The target is the regulatory protein RecX: MEDHQLSKSLQSIGKSCFVKNFELFSDAAISDLDAMQFLMDDQGYEQTGARTRVREGRRIIESGRAKDALKIIADARLEDSTLADKAYRLSL

The starting nanobody, numbered sequentially along its chain, is: QVQLQESGGGLVQAGGSLRLSCAASGNTSSIGLIGWYRQAPGKEREFVAGIIGEGTLYADSVKGRFTISRDNAKNTVYLQMNSLKPEDTAVYYCAARLEGSVGRYWGQGTQVTVSS

Every structure and binding outcome here is a computed prediction rather than a measurement.

The bottom line on the first mutant, I52V, is that predicted binding is essentially unaffected. In the binder's CDR2 loop, I52 rests against the target's L24 and F38. Valine, one carbon smaller, keeps F38 but loses L24, and the binder's Y37 stops packing against target D27. These losses seem to cost little, and the starting design remains the current lead.

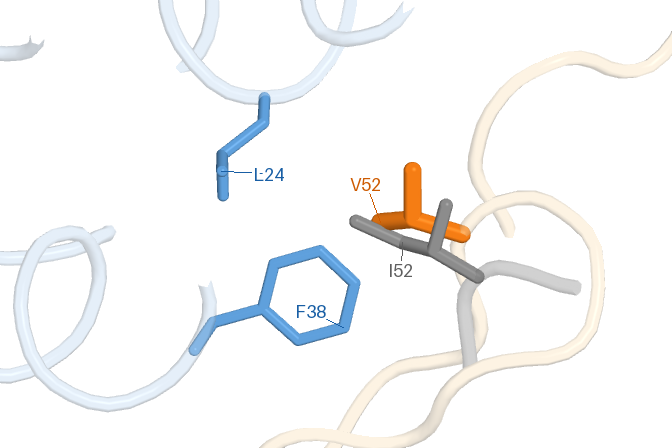
I52V beside target L24 and F38, with the old side chain gray, the new one orange and target residues blue. Dashes in these pictures mark polar contacts in a single prediction; some don't hold up in repeat predictions, and the text doesn't count them.

For L33K, the predicted effect on binding is strongly unfavorable. The CDR1 leucine lies against target E23. Lysine keeps that contact and adds a salt bridge to target D27, but binder Y37 loses its packing with D27 and binder E99 its salt bridge to target R89. A new charge pair may not repay the disturbance around it.

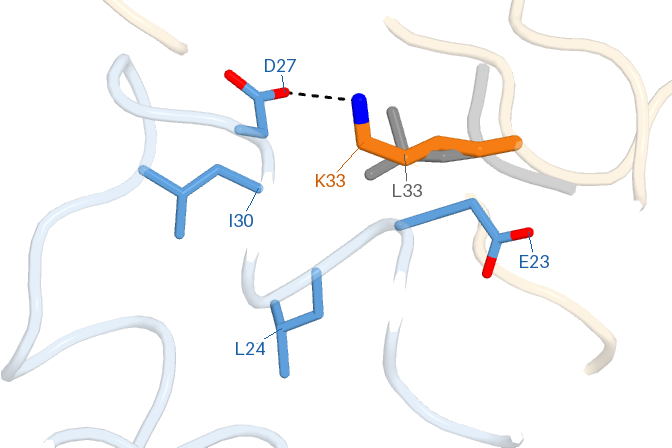
L33K with target E23, L24, D27 and I30.

T28V makes no appreciable difference to predicted complex formation. Neither threonine nor valine at this CDR1 position keeps a steady hold on the target, which probably explains the indifference. The replacement is not kept.

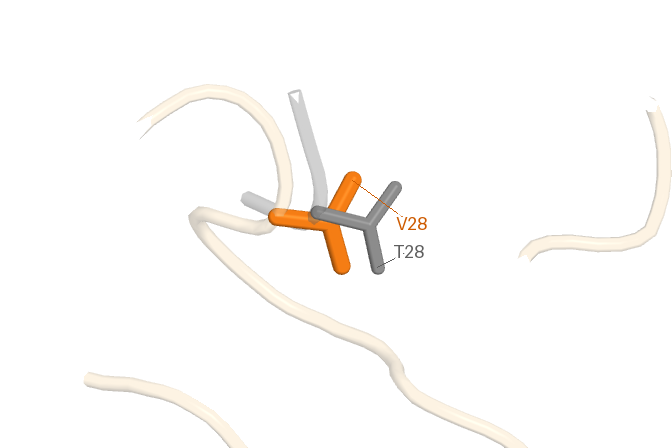
T28V, with no target residue near enough to draw.

With G55Y/E99D in place, the binder is predicted to fall far short of the current lead. Beforehand, G55 in CDR2 only grazes target F38 and D42, while E99 in CDR3 lies against target K86 and pairs with R89. The mutant cannot be placed reliably on the target. Tyrosine adds bulk and aspartate shortens the acid's reach, but this pair cannot tell us which matters.

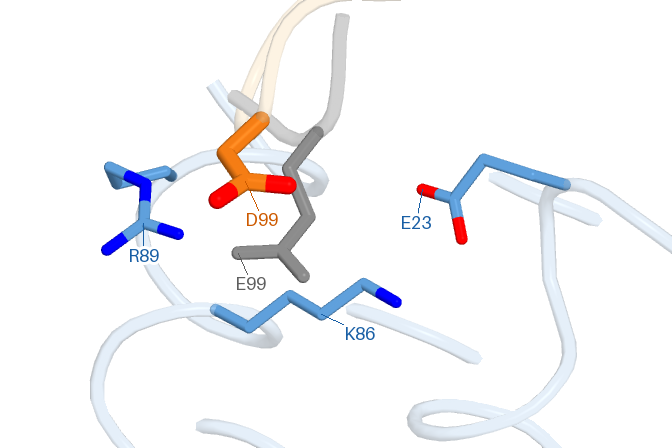
E99D laid onto the earlier design's pose, with target E23, K86 and R89.

Introduced into this binder, R97K/R104K is a predicted improvement and becomes the current lead. Both CDR3 positions stay positive beside an acidic patch. K97 retains the contact with target E23 but gives up S26, while K104 preserves the salt bridge to target D27. These contacts do not explain the gain, and neither replacement can take the credit alone.

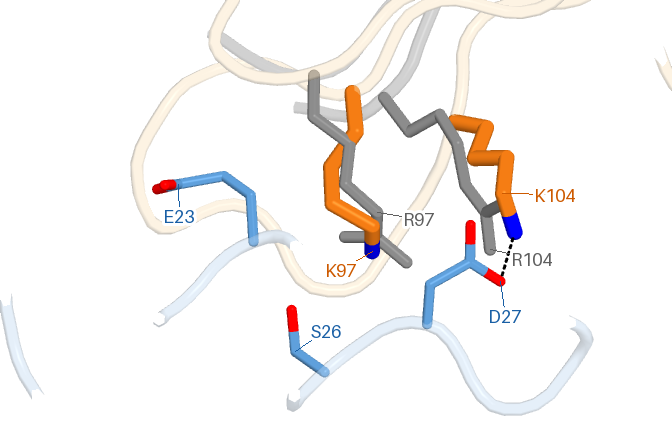
R97K/R104K with target E23, S26 and D27.

The verdict on K97I is poorer predicted binding, so lysine stays. Isoleucine touches target E23 just as lysine does, but it is branched and uncharged. The likely lesson is that this acidic neighborhood rewards positive charge as well as contact.

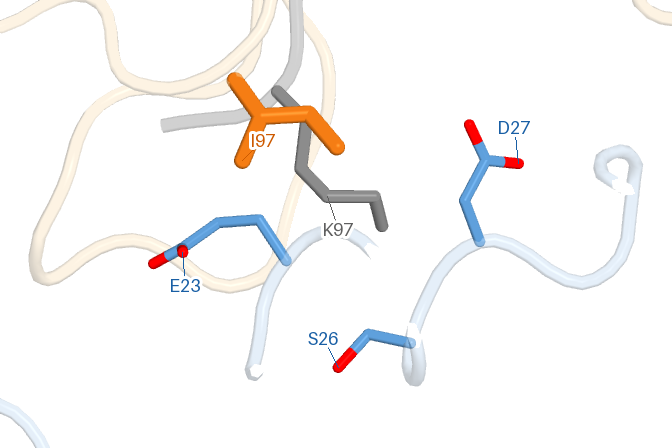
K97I with target E23, S26 and D27.

The modelled effect of L57K/K97L on binding is highly unfavorable. In the current lead, L57 of CDR2 sits against the target's hydrophobic I30 and F38, and K97 meets target E23. The mutant has no dependable bound arrangement. It puts a charge at a greasy site and removes one beside an acid, and either change could hurt.

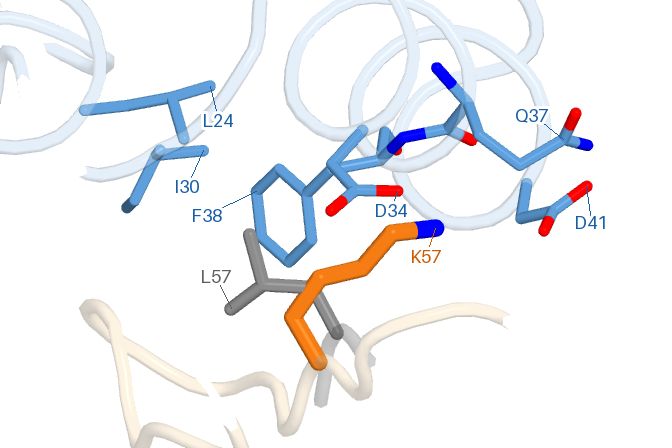
L57K with nearby target residues, including I30, D34 and F38.

For complex formation, the predicted consequence of I52L is a gain, making this mutant the current lead. Leucine keeps target F38 and trades L24 for E23. Elsewhere, binder K97 gains a hydrogen bond to the backbone of target S26, and binder V102 now meets target F22. Moving the side chain's branch outward by one carbon may let CDR3 settle more snugly too.

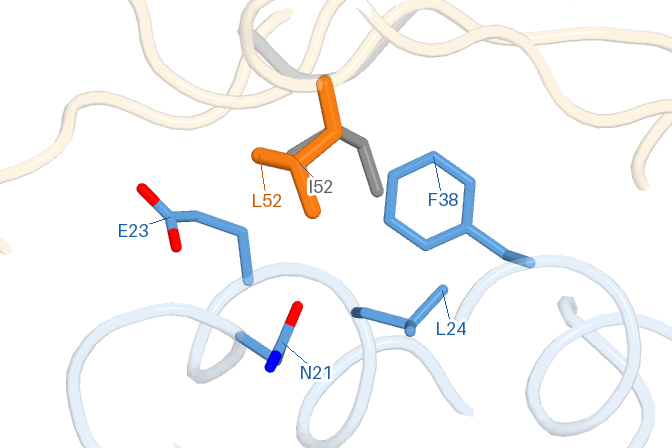
I52L with target N21, E23, L24 and F38.

Carrying G55L/K97R, the binder is expected to underperform the current lead by a wide margin. Before the change, G55 skims target F38 and D42, while K97 contacts target E23 and D27 and hydrogen-bonds to S26. No trustworthy placement emerges afterward. The starting design accommodates R97, so suspicion falls on bulk at position 55, although the two replacements are not separated here.

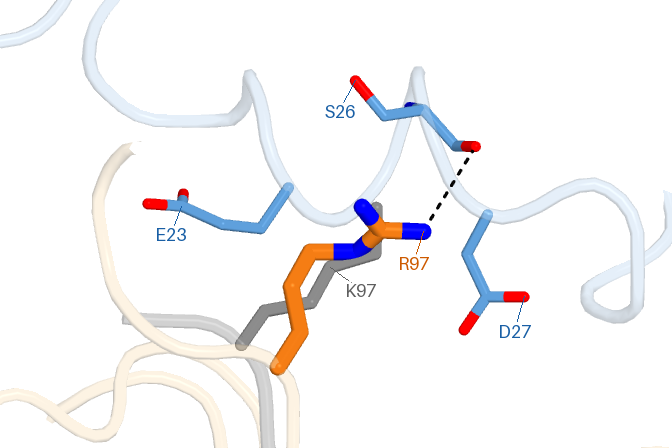
K97R with target E23, S26 and D27.

In this binder, L57I is a neutral change for predicted binding and is not carried forward. Isoleucine preserves the contacts with target I30 and F38 and adds D34. The patch seems content with either hydrophobic isomer, and the extra contact brings no evident benefit.

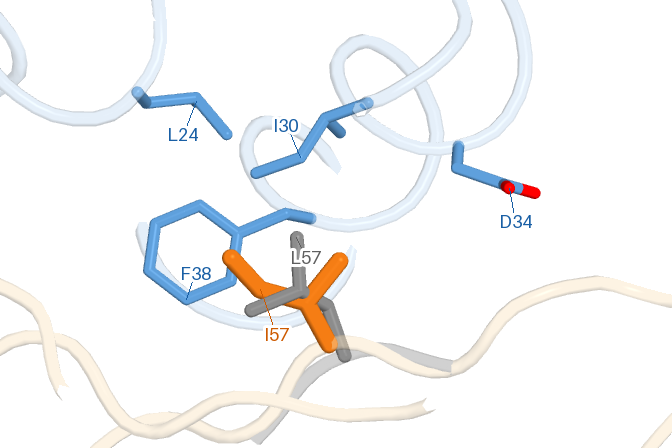
L57I with target L24, I30, D34 and F38.

The bottom line on L57R is much poorer predicted binding. Where leucine covers target I30 and F38, arginine leaves the binder without a convincing position on the target. Together with the tolerated isoleucine and the earlier mutant containing L57K, this suggests that position 57 needs a hydrophobic side chain and suits a long, positive one badly.

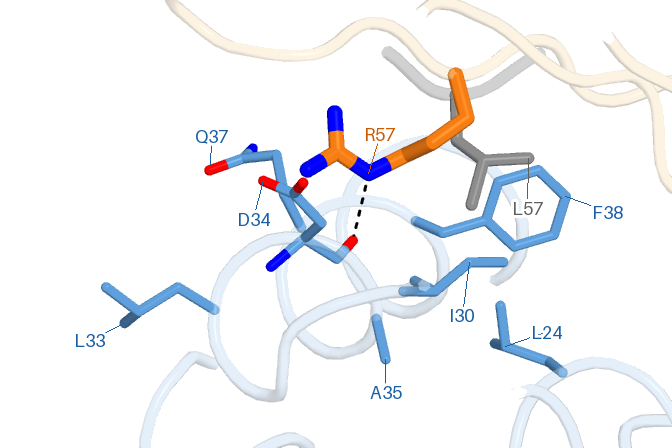
L57R with surrounding target residues, including I30, D34 and F38.

For E99Y, the computed effect on binding is neutral, and glutamate stays. In the current lead, E99 leans on target K86. Tyrosine does the same and adds a hydrogen bond to the backbone of target T82. A negative charge therefore seems dispensable here, at least when another interaction is available.

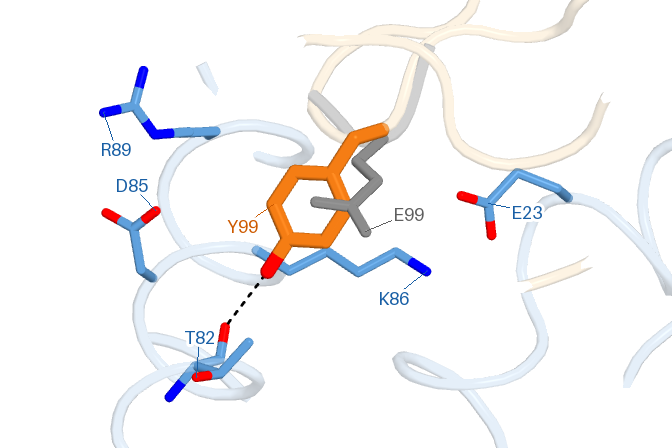
E99Y with target E23, T82, D85, K86 and R89.

G55Y on its own brings a large loss in predicted complex formation. Glycine makes only glancing contact with target F38 and D42, yet the tyrosine mutant cannot be positioned with confidence. There may be no room for a large side chain, or CDR2 may need a backbone shape that glycine adopts easily. Either reading fits both earlier double mutants at this position, though the effect of E99D alone remains unknown.

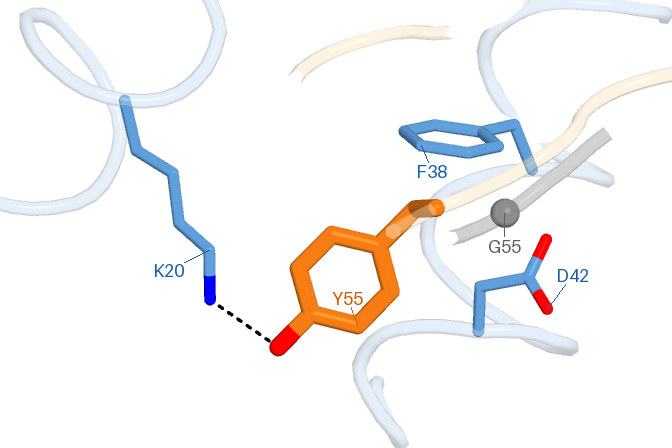
G55Y with target K20, F38 and D42.

With L33W in place, the binder is predicted to trail the current lead badly. Tryptophan keeps target E23 and reaches I30, and binder L57 picks up target D34. However, binder K97 loses its packing against target D27, and binder V102 parts from target F22. As with L33K, a larger side chain gains local contacts while apparently unsettling others.

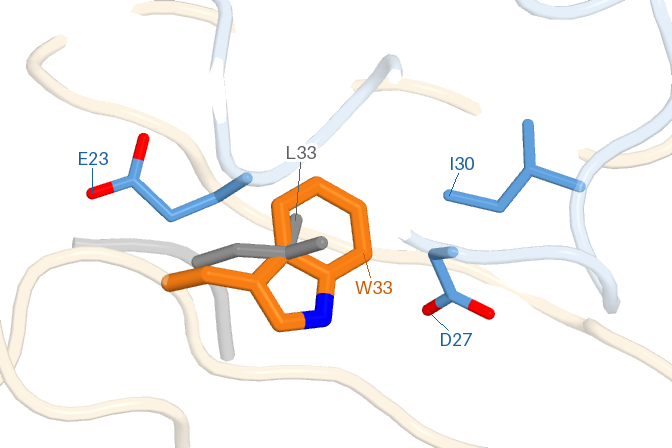
L33W with target E23, D27 and I30.

Introduced into CDR3, G100S improves predicted binding and joins the current lead. Serine, like glycine, only brushes target R89 and L90, and binder K97 loses its hydrogen bond to the backbone of target S26. The contacts do not account for the gain. One possibility is that serine makes the loop less floppy.

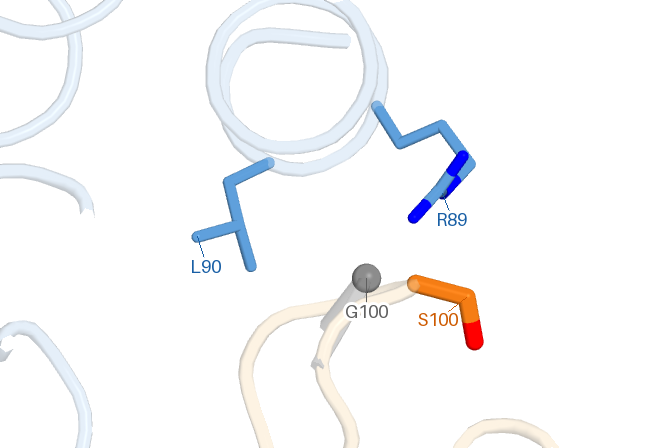
G100S with target R89 and L90.

The verdict on K97E is far weaker predicted binding. Glutamate still touches target E23 and hydrogen-bonds to S26, but it loses D27. Repulsion from those two target acids is the likely cause, and it fits the trend at this position: removing the positive charge hurts, and reversing it hurts more.

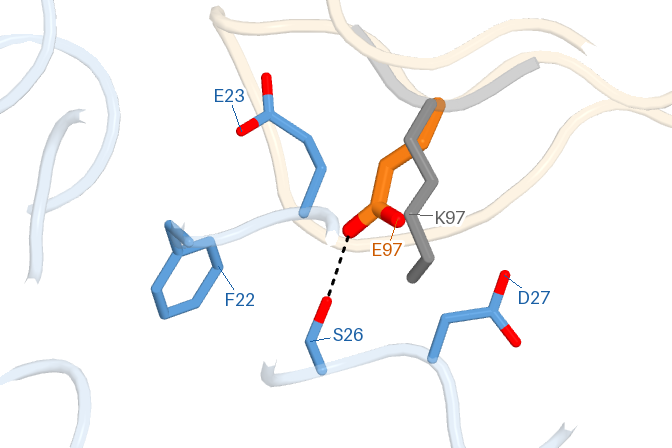
K97E with target F22, E23, S26 and D27.

The predicted effect of Y58F on binding is neutral, so tyrosine stays. Both rings at this CDR2 position scarcely reach target D34, suggesting that the hydroxyl contributes little.

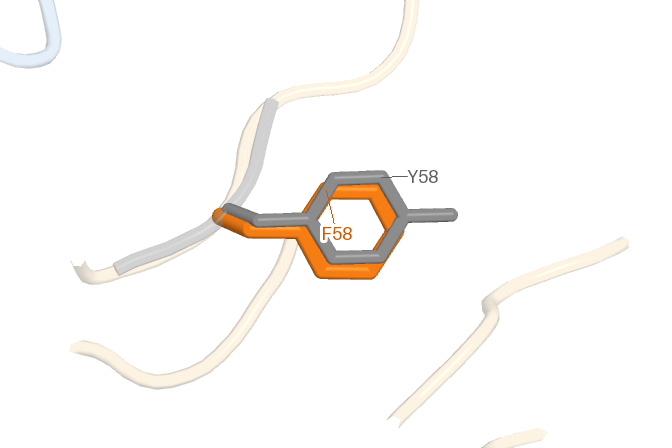
Y58F, with no target residue close enough to show.

The best design overall carries I52L/R97K/G100S/R104K. Its interface is modelled with confidence, and it is predicted to bind far better than the starting nanobody.

Its sequence is: QVQLQESGGGLVQAGGSLRLSCAASGNTSSIGLIGWYRQAPGKEREFVAGILGEGTLYADSVKGRFTISRDNAKNTVYLQMNSLKPEDTAVYYCAAKLESSVGKYWGQGTQVTVSS

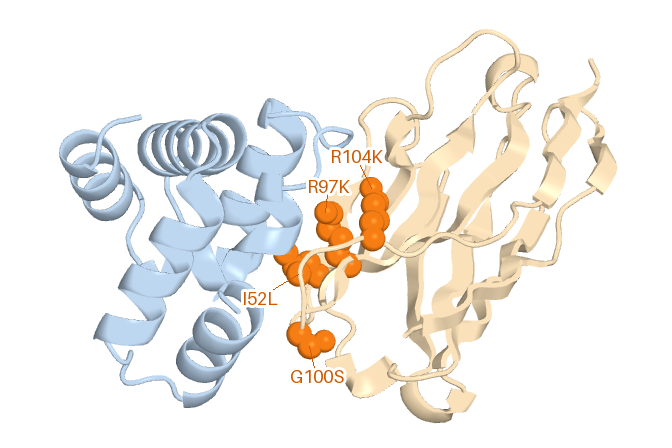
The whole final complex, with the target pale blue, the binder pale orange and the side chains that differ from the start as orange spheres.

Against RecX, the predictions favor a binder that places positive charge beside the target's acids and modest hydrophobic side chains over its greasy patch. In CDR3, K97 meets target E23, S26 and D27, while K104 forms a salt bridge with D27. In CDR2, leucine is the preferred residue tried at position 52, against target E23 and F38, and either leucine or isoleucine serves at 57, against target I30 and F38.

Around these, binder L33 rests on target E23 and binder V102 on target F22. The framework contributes too, with Y37 hydrogen-bonding to target D27 and F47 covering target A29 and I30, although replacements at binder positions 37, 47 and 102 are untested. Serine is favored over glycine at 100. Position 99, which pairs with target K86 in the final design but also lies near the like-charged E23, tolerates tyrosine as well as glutamate.

The predictions argue against enlarging binder L33, putting bulk in place of G55, placing a positive charge at 57, or removing or reversing the positive charge at 97.